# Designing an antibody Fv against YmgB/AriR

The target is the biofilm development protein YmgB/AriR from Enterobacterales: MDKISITSKILNIYNKEQHPTEIEIISLISALGNIKNDAAVEIILKTYEQSNKTSGIRIATITALSHCCD

The starting Fv, numbered sequentially along each chain: VH: QVQLEQSGAEVKKPGSSVKVSCKASGPGLGSPLISWVRQAPGQGLEWMGRIVGLIGITNYAQKFQGRVTFTADKSTATSYMELRSLKSEDTAVYYCARYDFDFGSGLKQVWGLGTTVTVSS VL: DIVMTQSPLSLPVIPGEPASISCRSSQSLLDSDGINFLDWYLQKPGQSPQLLIYLASNRASGVPDRFSGSGSGTDFTLTISRVEAEDVGVYYCLQTLNNPNRTFGGGTKLEIK

Folding the sequences together gives this model.
């Protein structure tokens, strides 16, 4: 998937989406981890803060942070 | 809004170390990305590095590699910057900054007021 | 290191008039994904720095819309469409492409004439 296209989808989801699925969020977080800029990192961190304790989203955010920040 | 409170001014001798604290207070603290920036008297800004507190990953500017350590303590919402083997050219105001992201309003930063470190013999 | 060069060093302005500040990098800040890794900061007299623009053209939350960023690659511009008295201070660009060795420009002092 085109990284620019992924960025546009992330912005659309966070700005307009009311109820993105867990799978959609996980996919977007993985894409953010590949972008490797501070704005992407902050979006991942905020998503972690707002997720449930045991959700797959929390695992995905930690994995993405490990990937982007080495 | 989150606020960052930094520790007070320090006067140090060459060869010693300084540890500056940066404590967050207010709503939505989390485990943020913390950046450290310094400014020598009458000079511009110099980026020192960052820490992603949630996972403890640090990135230090090459100039400071080996002399600086960033740490974060989630339980106290406090981040630390320790600079060792101080020299007179390390005299500066040291700032911490954190990013904050709100899904409705976007990305912003919050900065501490700075900690003056003076290194003199 | 990526060298960041700002111009002018000092910019006297009349309130109500536009202002432009230039930042040039010694190498391209445009990555393979089409993202420009350039931020703009303002440090008002006696204050800590504040983020104005991130990734070349995105205004940080709470920043007035009279501030805009433009440019790509090696040449970037911060534009203030109508300068106000509270806009005085030193403006810095920061490249973030080289993650461990991010570098600020030397600064541009905006002053009221």
């Amino acid at each position: 998937m085109d990284k620019i296209s992924i960025t546009s989808k992330i912005l659309n989801i966070y700005n307009k989406e009311q109820h993105p699925t867990e799978i959609e969020i996980i996919s977007l977080i993985s894409a953010l981890g590949n972008i490797k800029n501070d704005a992407a990192v902050e979006i991942i961190l905020k998503t972690y803060e707002q997720s449930n304790k045991t959700s797959g989203i929390r695992i995905a955010t930690i994995t993405a942070l490990s990937h982007c920040c080495d | 809004q989150v606020q960052l409170e930094q520790s007070g001014a320090e006067v140090k001798k060459p060869g010693s170390s300084v540890k500056v604290s940066c404590k967050a207070s207010g709503p939505g603290l989390g485990s943020p990305l913390i950046s450290w920036v310094r400014q020598a008297p009458g000079q511009g800004l110099e980026w020192m590095g960052r820490i992603v507190g949630l996972i403890g990953i640090t990135n230090y500017a090459q100039k400071f590699q080996g002399r600086v350590t960033f740490t974060a303590d989630k339980s106290t919402a406090t981040s630390y910057m320790e600079l060792r083997s101080l020299k007179s050219e390390d005299t500066a105001v040291y700032y911490c900054a954190r990013y904050d992201f709100d899904f409705g309003s976007g990305l912003k930063q919050v900065w501490g007021l700075g900690t003056t470190v003076t290194v003199s013999s | 290191d990526i060298v960041m060069t700002q111009s002018p060093l000092s910019l006297p302005v009349i309130p109500g008039e536009p202002a432009s500040i230039s930042c040039r990098s010694s190498q391209s800040l445009l990555d393979s994904d089409g993202i420009n890794f350039l931020d703009w900061y303002l440090q008002k007299p006696g204050q800590s720095p504040q983020l104005l623009i991130y990734l070349a053209s995105n205004r940080a939350s709470g920043v007035p819309d009279r501030f805009s960023g433009s440019g790509s690659g090696t040449d970037f511009t911060l534009t203030i469409s109508r300068v106000e008295a509270e806009d005085v201070g030193v403006y810095y660009c920061l490249q973030t492409l080289n993650n461990p060795n991010r570098t600020f420009g030397g600064g541009t002092k905006l002053e009221i004439k």

Every structure and effect here comes from comparing computed models of the interface, not from measurement.

## The heavy loops and the light framework

Trial 1. What follows from I to P at position 55 in CDR-H2, together with Y to T at light framework position 54?

Result: The pair ranks about level with the start, which remains the working design. The start has no reliable placement on the target, so there are no old contacts to compare. Heavy P55 finds no consistent partner, and light T54 only grazes target N37.

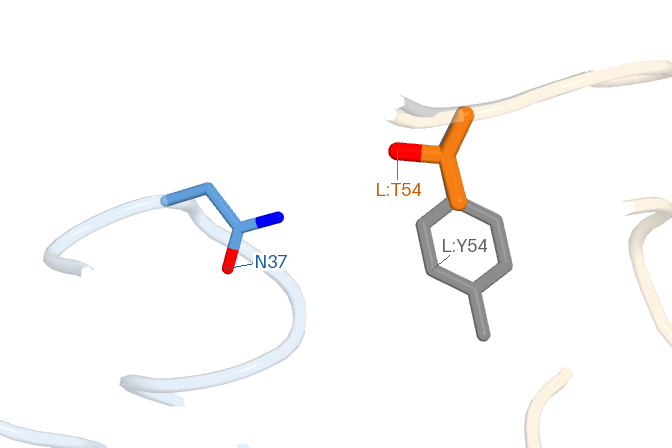
Light Y to T at position 54 near target N37, with the old binder overlaid on the new pose, the old side chain gray, the new one orange and target residues blue. Throughout, dashed lines are the polar contacts of just the one model drawn; a bond that most other predictions lack is treated as absent in the text.

Trial 2. How does the Fv respond to R to S at position 50 in CDR-H2 and Y to I at position 99 in CDR-H3?

Result: This is predicted to diminish binding, and both mutations are dropped. They remove a positive charge and an aromatic ring, but the docking stays too uncertain to show which matters.

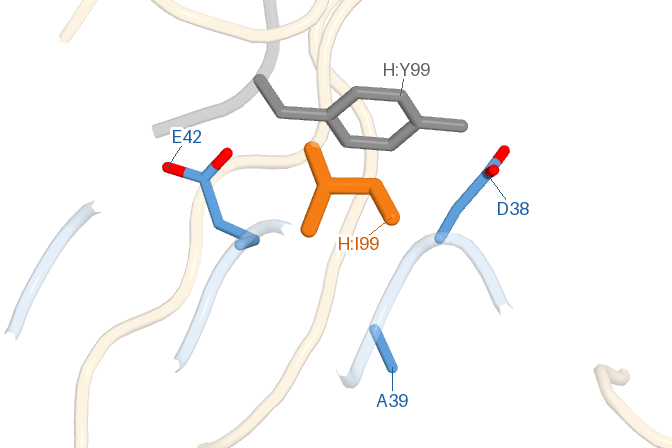
Heavy Y to I at position 99, with target D38, A39 and E42.

Trial 3. What about G to P at position 30 in CDR-H1, with Y to L at light position 54?

Result: Predicted affinity hardly moves. Heavy P30 rests against target E49 and light L54 against A39, a natural partner for a nonpolar side chain. These contacts bring no net advantage, so the start is kept.

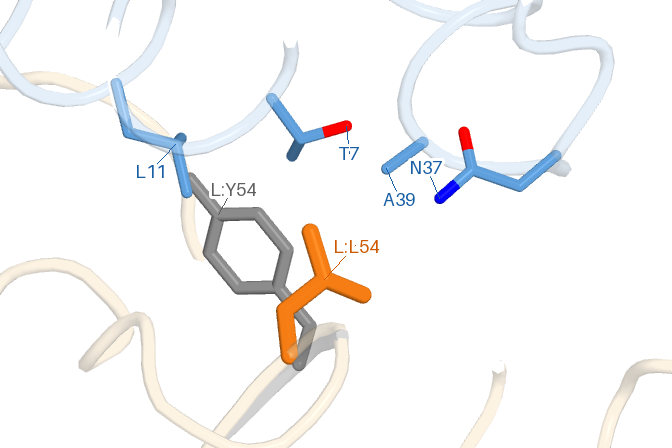
Light Y to L at position 54, with target T7, L11, N37 and A39 and the old binder overlaid on the new pose.

Trial 4. Suppose the heavy chain takes V to A at position 52 in CDR-H2 and F to Y at position 101 in CDR-H3?

Result: The variant ranks worse and is set aside. One hydrophobic side chain shrinks and the other gains a hydroxyl, but no trustworthy pose emerges to explain the decline.

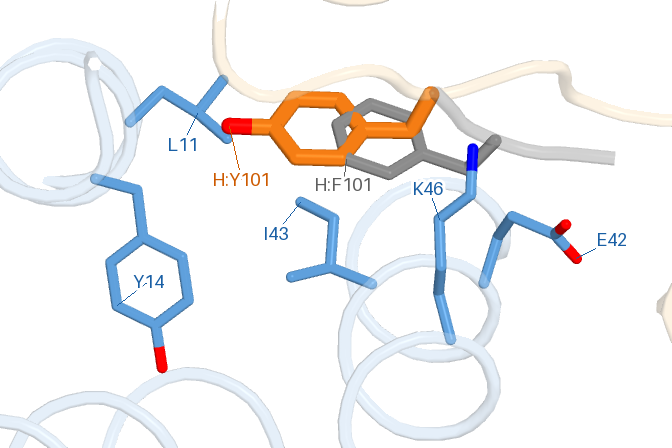
Heavy F to Y at position 101, with target L11, Y14, E42, I43 and K46.

## CDR-H3 and the loops around it

Trial 5. What comes of F to Y at position 103 in CDR-H3, paired with I to V at position 35 in CDR-L1?

Result: Predicted binding is essentially unchanged. Heavy Y103 lies against target Y14, K46 and Q50 and hydrogen bonds to Q50, while light V35 brushes K3. Tyrosine seems compatible with this partly polar patch, but the pair is not adopted.

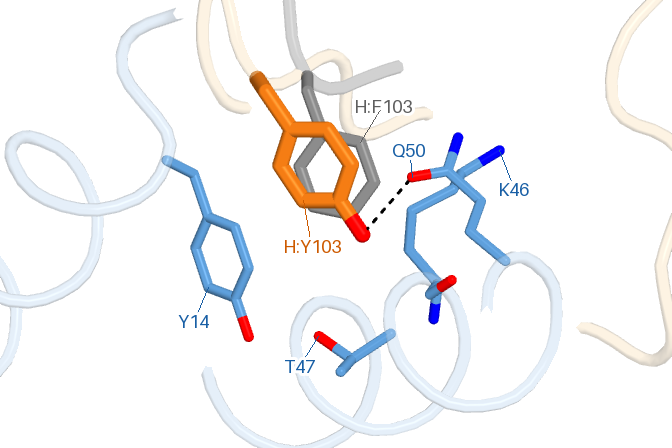
Heavy F to Y at position 103, with target Y14, K46, T47 and Q50.

Trial 6. How do R to W at heavy position 50 and L to H at position 107 in CDR-H3 fare?

Result: This Fv is expected to be a weaker binder and is discarded. As in trial 2, losing heavy R50 accompanies a decline, though a second mutation and an unsettled pose again leave the cause open.

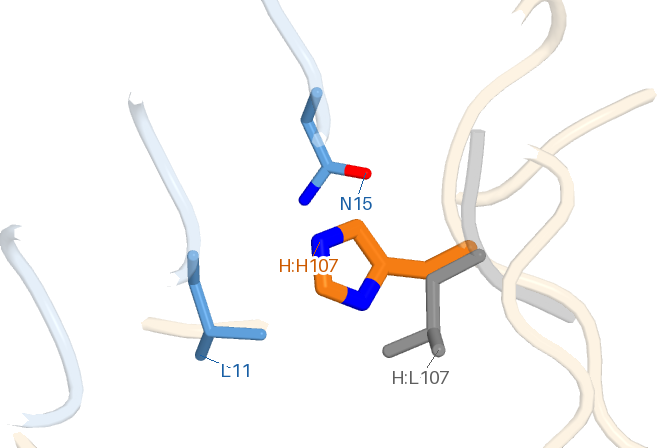
Heavy L to H at position 107, with target L11 and N15 and the old binder overlaid on the new pose.

Trial 7. What if F to L at heavy position 103 is combined with L to Y at position 55 in CDR-L2?

Result: The combination is a predicted loss, and the start stays. An aromatic ring leaves the heavy chain and another enters the light chain, with no dependable contacts to account for the outcome.

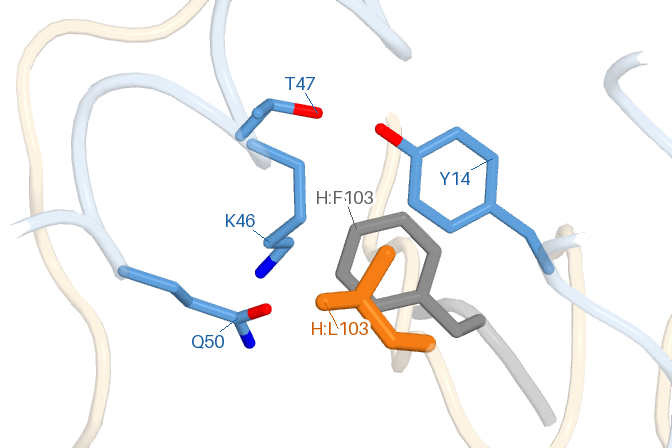
Heavy F to L at position 103, with target Y14, K46, T47 and Q50.

Trial 8. What is the effect of V to I at heavy position 52 alongside F to Y at heavy position 103?

Result: The ranking is much the same, so neither is kept. Heavy I52 meets target L45 and C69, a hydrophobic surface suited to a branched side chain. Heavy Y103 touches Y14 but lacks the Q50 hydrogen bond of trial 5, suggesting that bond is not a fixed feature.

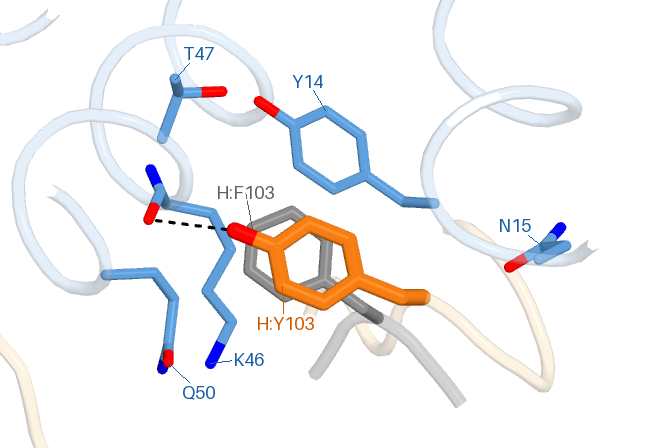
Heavy F to Y at position 103, with target Y14, N15, K46, T47 and Q50.

Trial 9. Where do S to M at position 31 in CDR-H1 and F to Q at heavy position 103 lead?

Result: There is no clear predicted gain or loss, and the working design stands. The Fv still lacks a definite placement, so this tie says little about whether position 103 needs its ring.

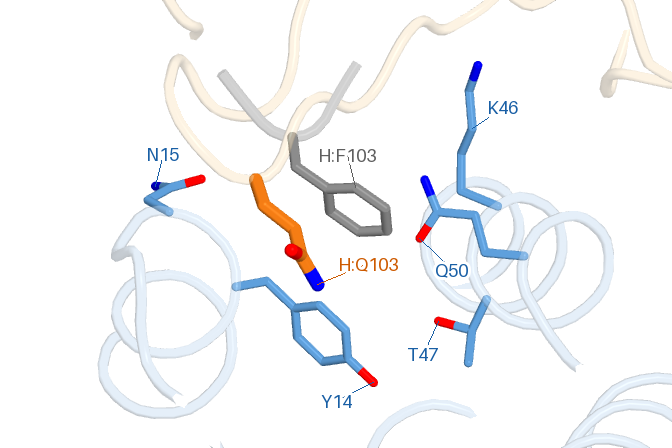
Heavy F to Q at position 103, with target Y14, N15, K46, T47 and Q50.

## CDR-H1, CDR-L1 and their neighbours

Trial 10. What happens with L to D at position 33 in CDR-H1 and R to K at heavy position 50?

Result: Predicted affinity decreases, and the pair is rejected. Lysine preserves the charge at position 50, while aspartate puts an acid in place of a hydrophobic group. With the docking unresolved, neither can be singled out.

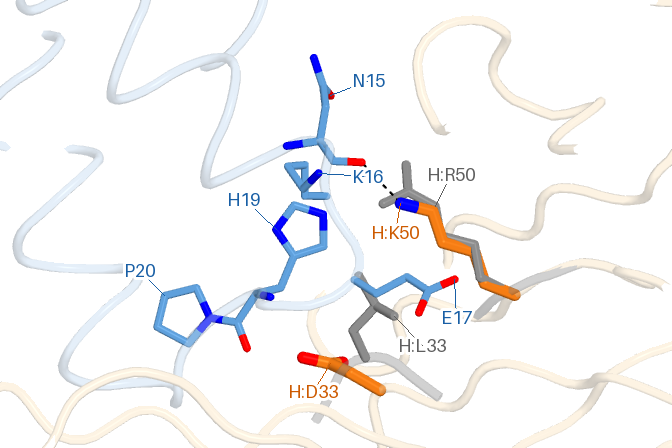
Heavy L to D at position 33 and R to K at position 50, with target N15, K16, E17, H19 and P20 and the old binder overlaid on the new pose.

Trial 11. How about F to K at heavy position 101, plus D to W at position 33 in CDR-L1?

Result: The design ranks about as before and is not carried forward. Both mutations alter charge and shape considerably, yet the model still cannot place the Fv with any certainty.

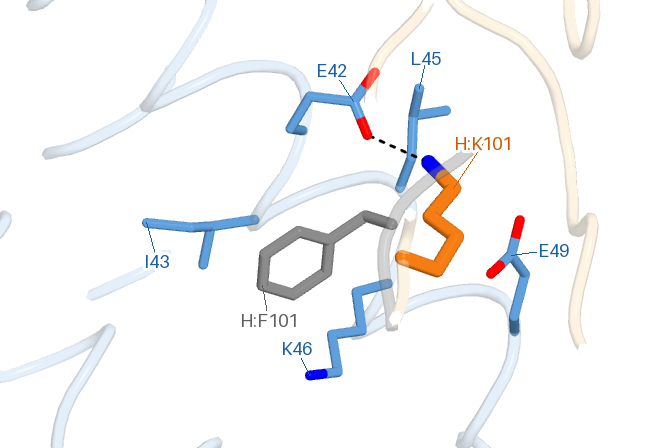
Heavy F to K at position 101, with target E42, I43, L45, K46 and E49.

Trial 12. What do L to Q at heavy position 33 and I to Y at light position 35 do?

Result: Together they are predicted to boost binding, and this becomes the working design. Where there was no reliable pose, heavy Q33 now hydrogen bonds to target E42 and the backbone of D38, and nestles against D38 and V41. Light Y35 leans on target I35.

Glutamine's neutral amide can donate hydrogen bonds to this acidic patch, which leucine cannot do and where the aspartate of trial 10 would probably be repelled. Tyrosine offers a broad face to a hydrophobic residue. Either or both may drive the gain.

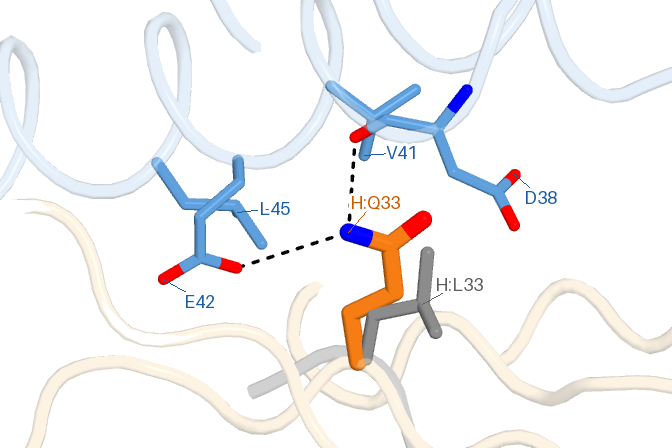
Heavy L to Q at position 33, with target D38, V41, E42 and L45.

Trial 13. What changes with G to Y at position 104 in CDR-H3 and D to Y at position 31 in CDR-L1?

Result: The variant ranks worse than the working design and is dropped. Heavy position 104 makes no lasting contact either way. Light D31 skimmed target I35, whereas Y31 sits against K36. Meanwhile, heavy G28 loses its backbone hydrogen bond to K46, heavy Q33 its packing on D38, and heavy V52 its contact with V41. The added bulk may shift the Fv at the expense of existing contacts.

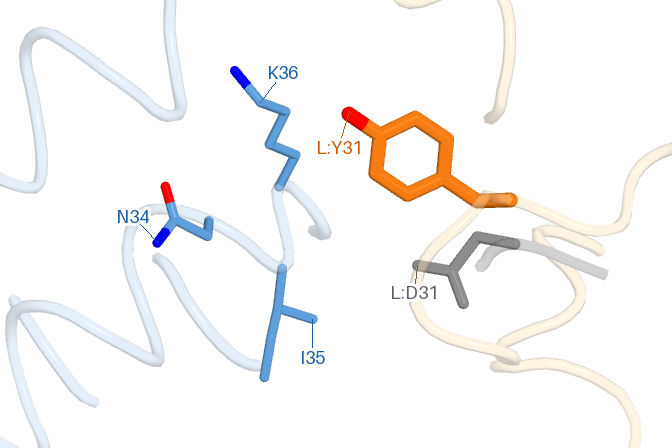
Light D to Y at position 31, with target N34, I35 and K36.

Trial 14. What results from F to Q at heavy position 103 with Y to K at light position 54?

Result: A weaker binder is expected, so both aromatics stay. Heavy F103 covered target Y14, K46 and Q50, but Q103 rests only on N15. Light Y54 lay against A39, while K54 scarcely reaches D38 and A39.

Light L55 and N58 pick up target I4. However, heavy D100 loses its salt bridge with K46, heavy Q33 its packing on D38, and light F37 its contact with N37. The rings may help seat this pose, although replacements at both positions appeared in neutral pairs when the design had no settled pose to lose.

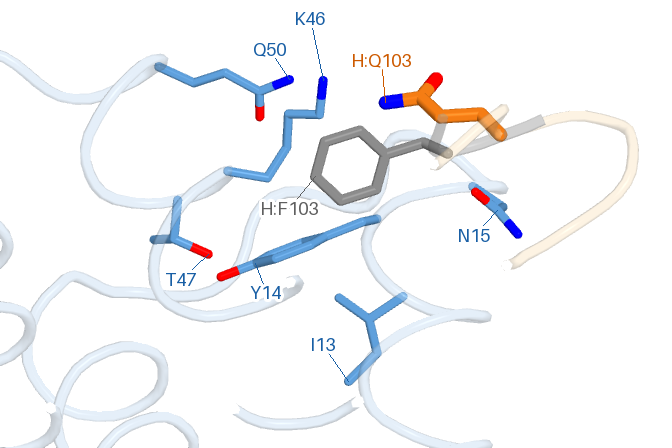
Heavy F to Q at position 103, with target I13, Y14, N15, K46, T47 and Q50.

Trial 15. How does the working design take G to S at position 28 in CDR-H1 and Y to I at heavy position 99?

Result: Predicted affinity falls, and neither mutation is retained. Heavy G28 had a backbone hydrogen bond to target K46, and heavy Y99 lay against D38 and E42. Now the pose itself becomes uncertain. Isoleucine probably suits those acids less than tyrosine does, consistent with trial 2, but serine could also disturb a loop shape that glycine permits.

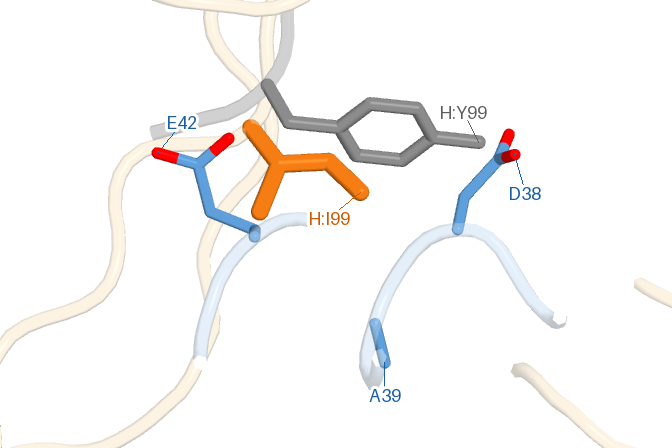
Heavy Y to I at position 99, with target D38, A39 and E42.

## The light loops and CDR-H2

Trial 16. What follows from D to T at light position 33 and P to N at position 100 in CDR-L3?

Result: The pair is a predicted gain and joins the working design. Light D33 grazed target M1, K3 and N34, and T33 grazes only N34. Light position 100 has no stable contact before or after. The new interaction is next door, where light N99 hydrogen bonds to the backbone of target C68. Removing proline may free the loop to reach it, though the two mutations are not tested separately.

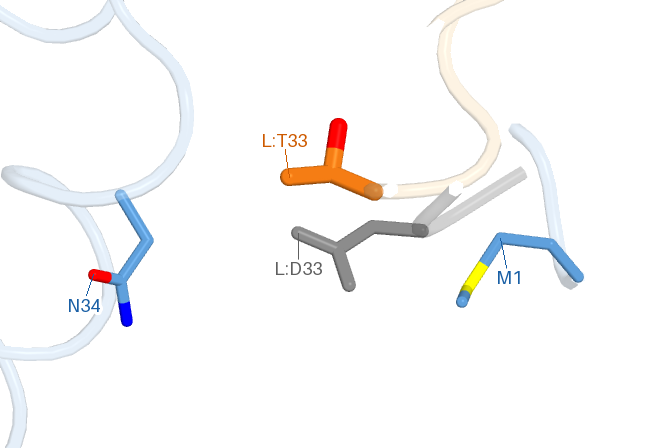
Light D to T at position 33, with target M1 and N34.

Trial 17. What about I to G at position 57 in CDR-H2, with F to S at position 37 in CDR-L1?

Result: This ranks better, and both mutations are carried forward. Each gives up contact: heavy I57 pressed on target C69, which G57 hardly meets, and light F37 lay against K36 and N37, while S37 has no regular partner.

Elsewhere, heavy R50 gains a hydrogen bond to the backbone of C68, heavy I55 reaches I62, and heavy V52 exchanges L45 for C69. Less bulk at one or both sites may let CDR-H2 settle against the target's C-terminal helix.

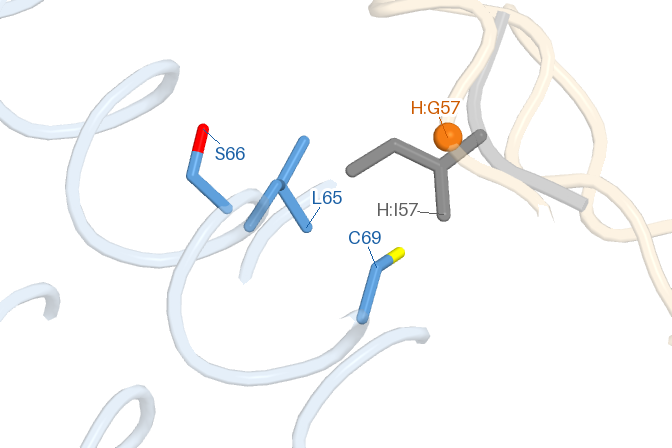
Heavy I to G at position 57, with target L65, S66 and C69.

## What this target wants

The best design combines the mutations of trials 12, 16 and 17, ranks far better than the start and has a confidently predicted interface: VH: QVQLEQSGAEVKKPGSSVKVSCKASGPGLGSPQISWVRQAPGQGLEWMGRIVGLIGGTNYAQKFQGRVTFTADKSTATSYMELRSLKSEDTAVYYCARYDFDFGSGLKQVWGLGTTVTVSS VL: DIVMTQSPLSLPVIPGEPASISCRSSQSLLDSTGYNSLDWYLQKPGQSPQLLIYLASNRASGVPDRFSGSGSGTDFTLTISRVEAEDVGVYYCLQTLNNNNRTFGGGTKLEIK

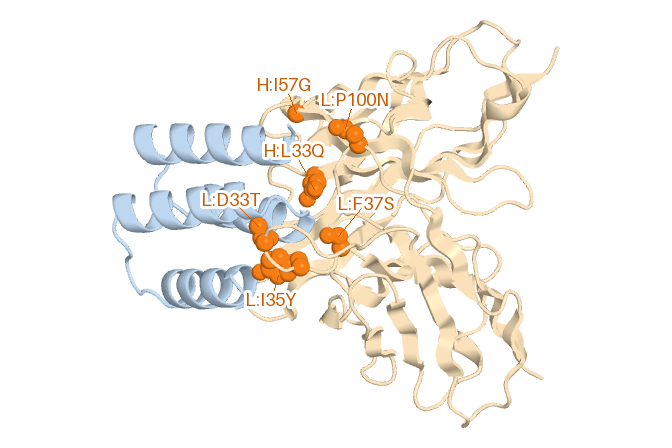
The whole final complex, with the target pale blue, the binder pale orange and side chains that differ from the start as orange spheres.

The predictions favor positive charges and hydrogen bond donors around target D38 and E42. Heavy R50 and light R102 form salt bridges with D38, heavy Y99 hydrogen bonds to it, and heavy Q33 bonds to its backbone and to E42. Near the C-terminus, polar side chains reach the target backbone: heavy R50 and light N99 at C68, and heavy N59 at C69.

Aliphatic side chains at heavy V52, L54 and I55 cover the largely hydrophobic surface of target V41, L45, Y48, I62, L65 and C69. Aromatics serve the region around K46, with heavy F101 against E42, I43 and K46 and heavy F103 against K46 and Q50. Heavy L107 and light Y54 meet A39, light Y35 meets target I35, and light L55 meets N37.

The models also favor small residues at heavy 57 and light 37, and threonine at light 33 with asparagine at light 100. They argue against replacing heavy R50 or Y99, putting an acid at heavy 33, adding bulk at heavy 104 and light 31, or removing the rings at heavy 103 and light 54 once the Fv is seated. Every mutation was tried in a pair, so these preferences are firmer for the combinations than for any single position.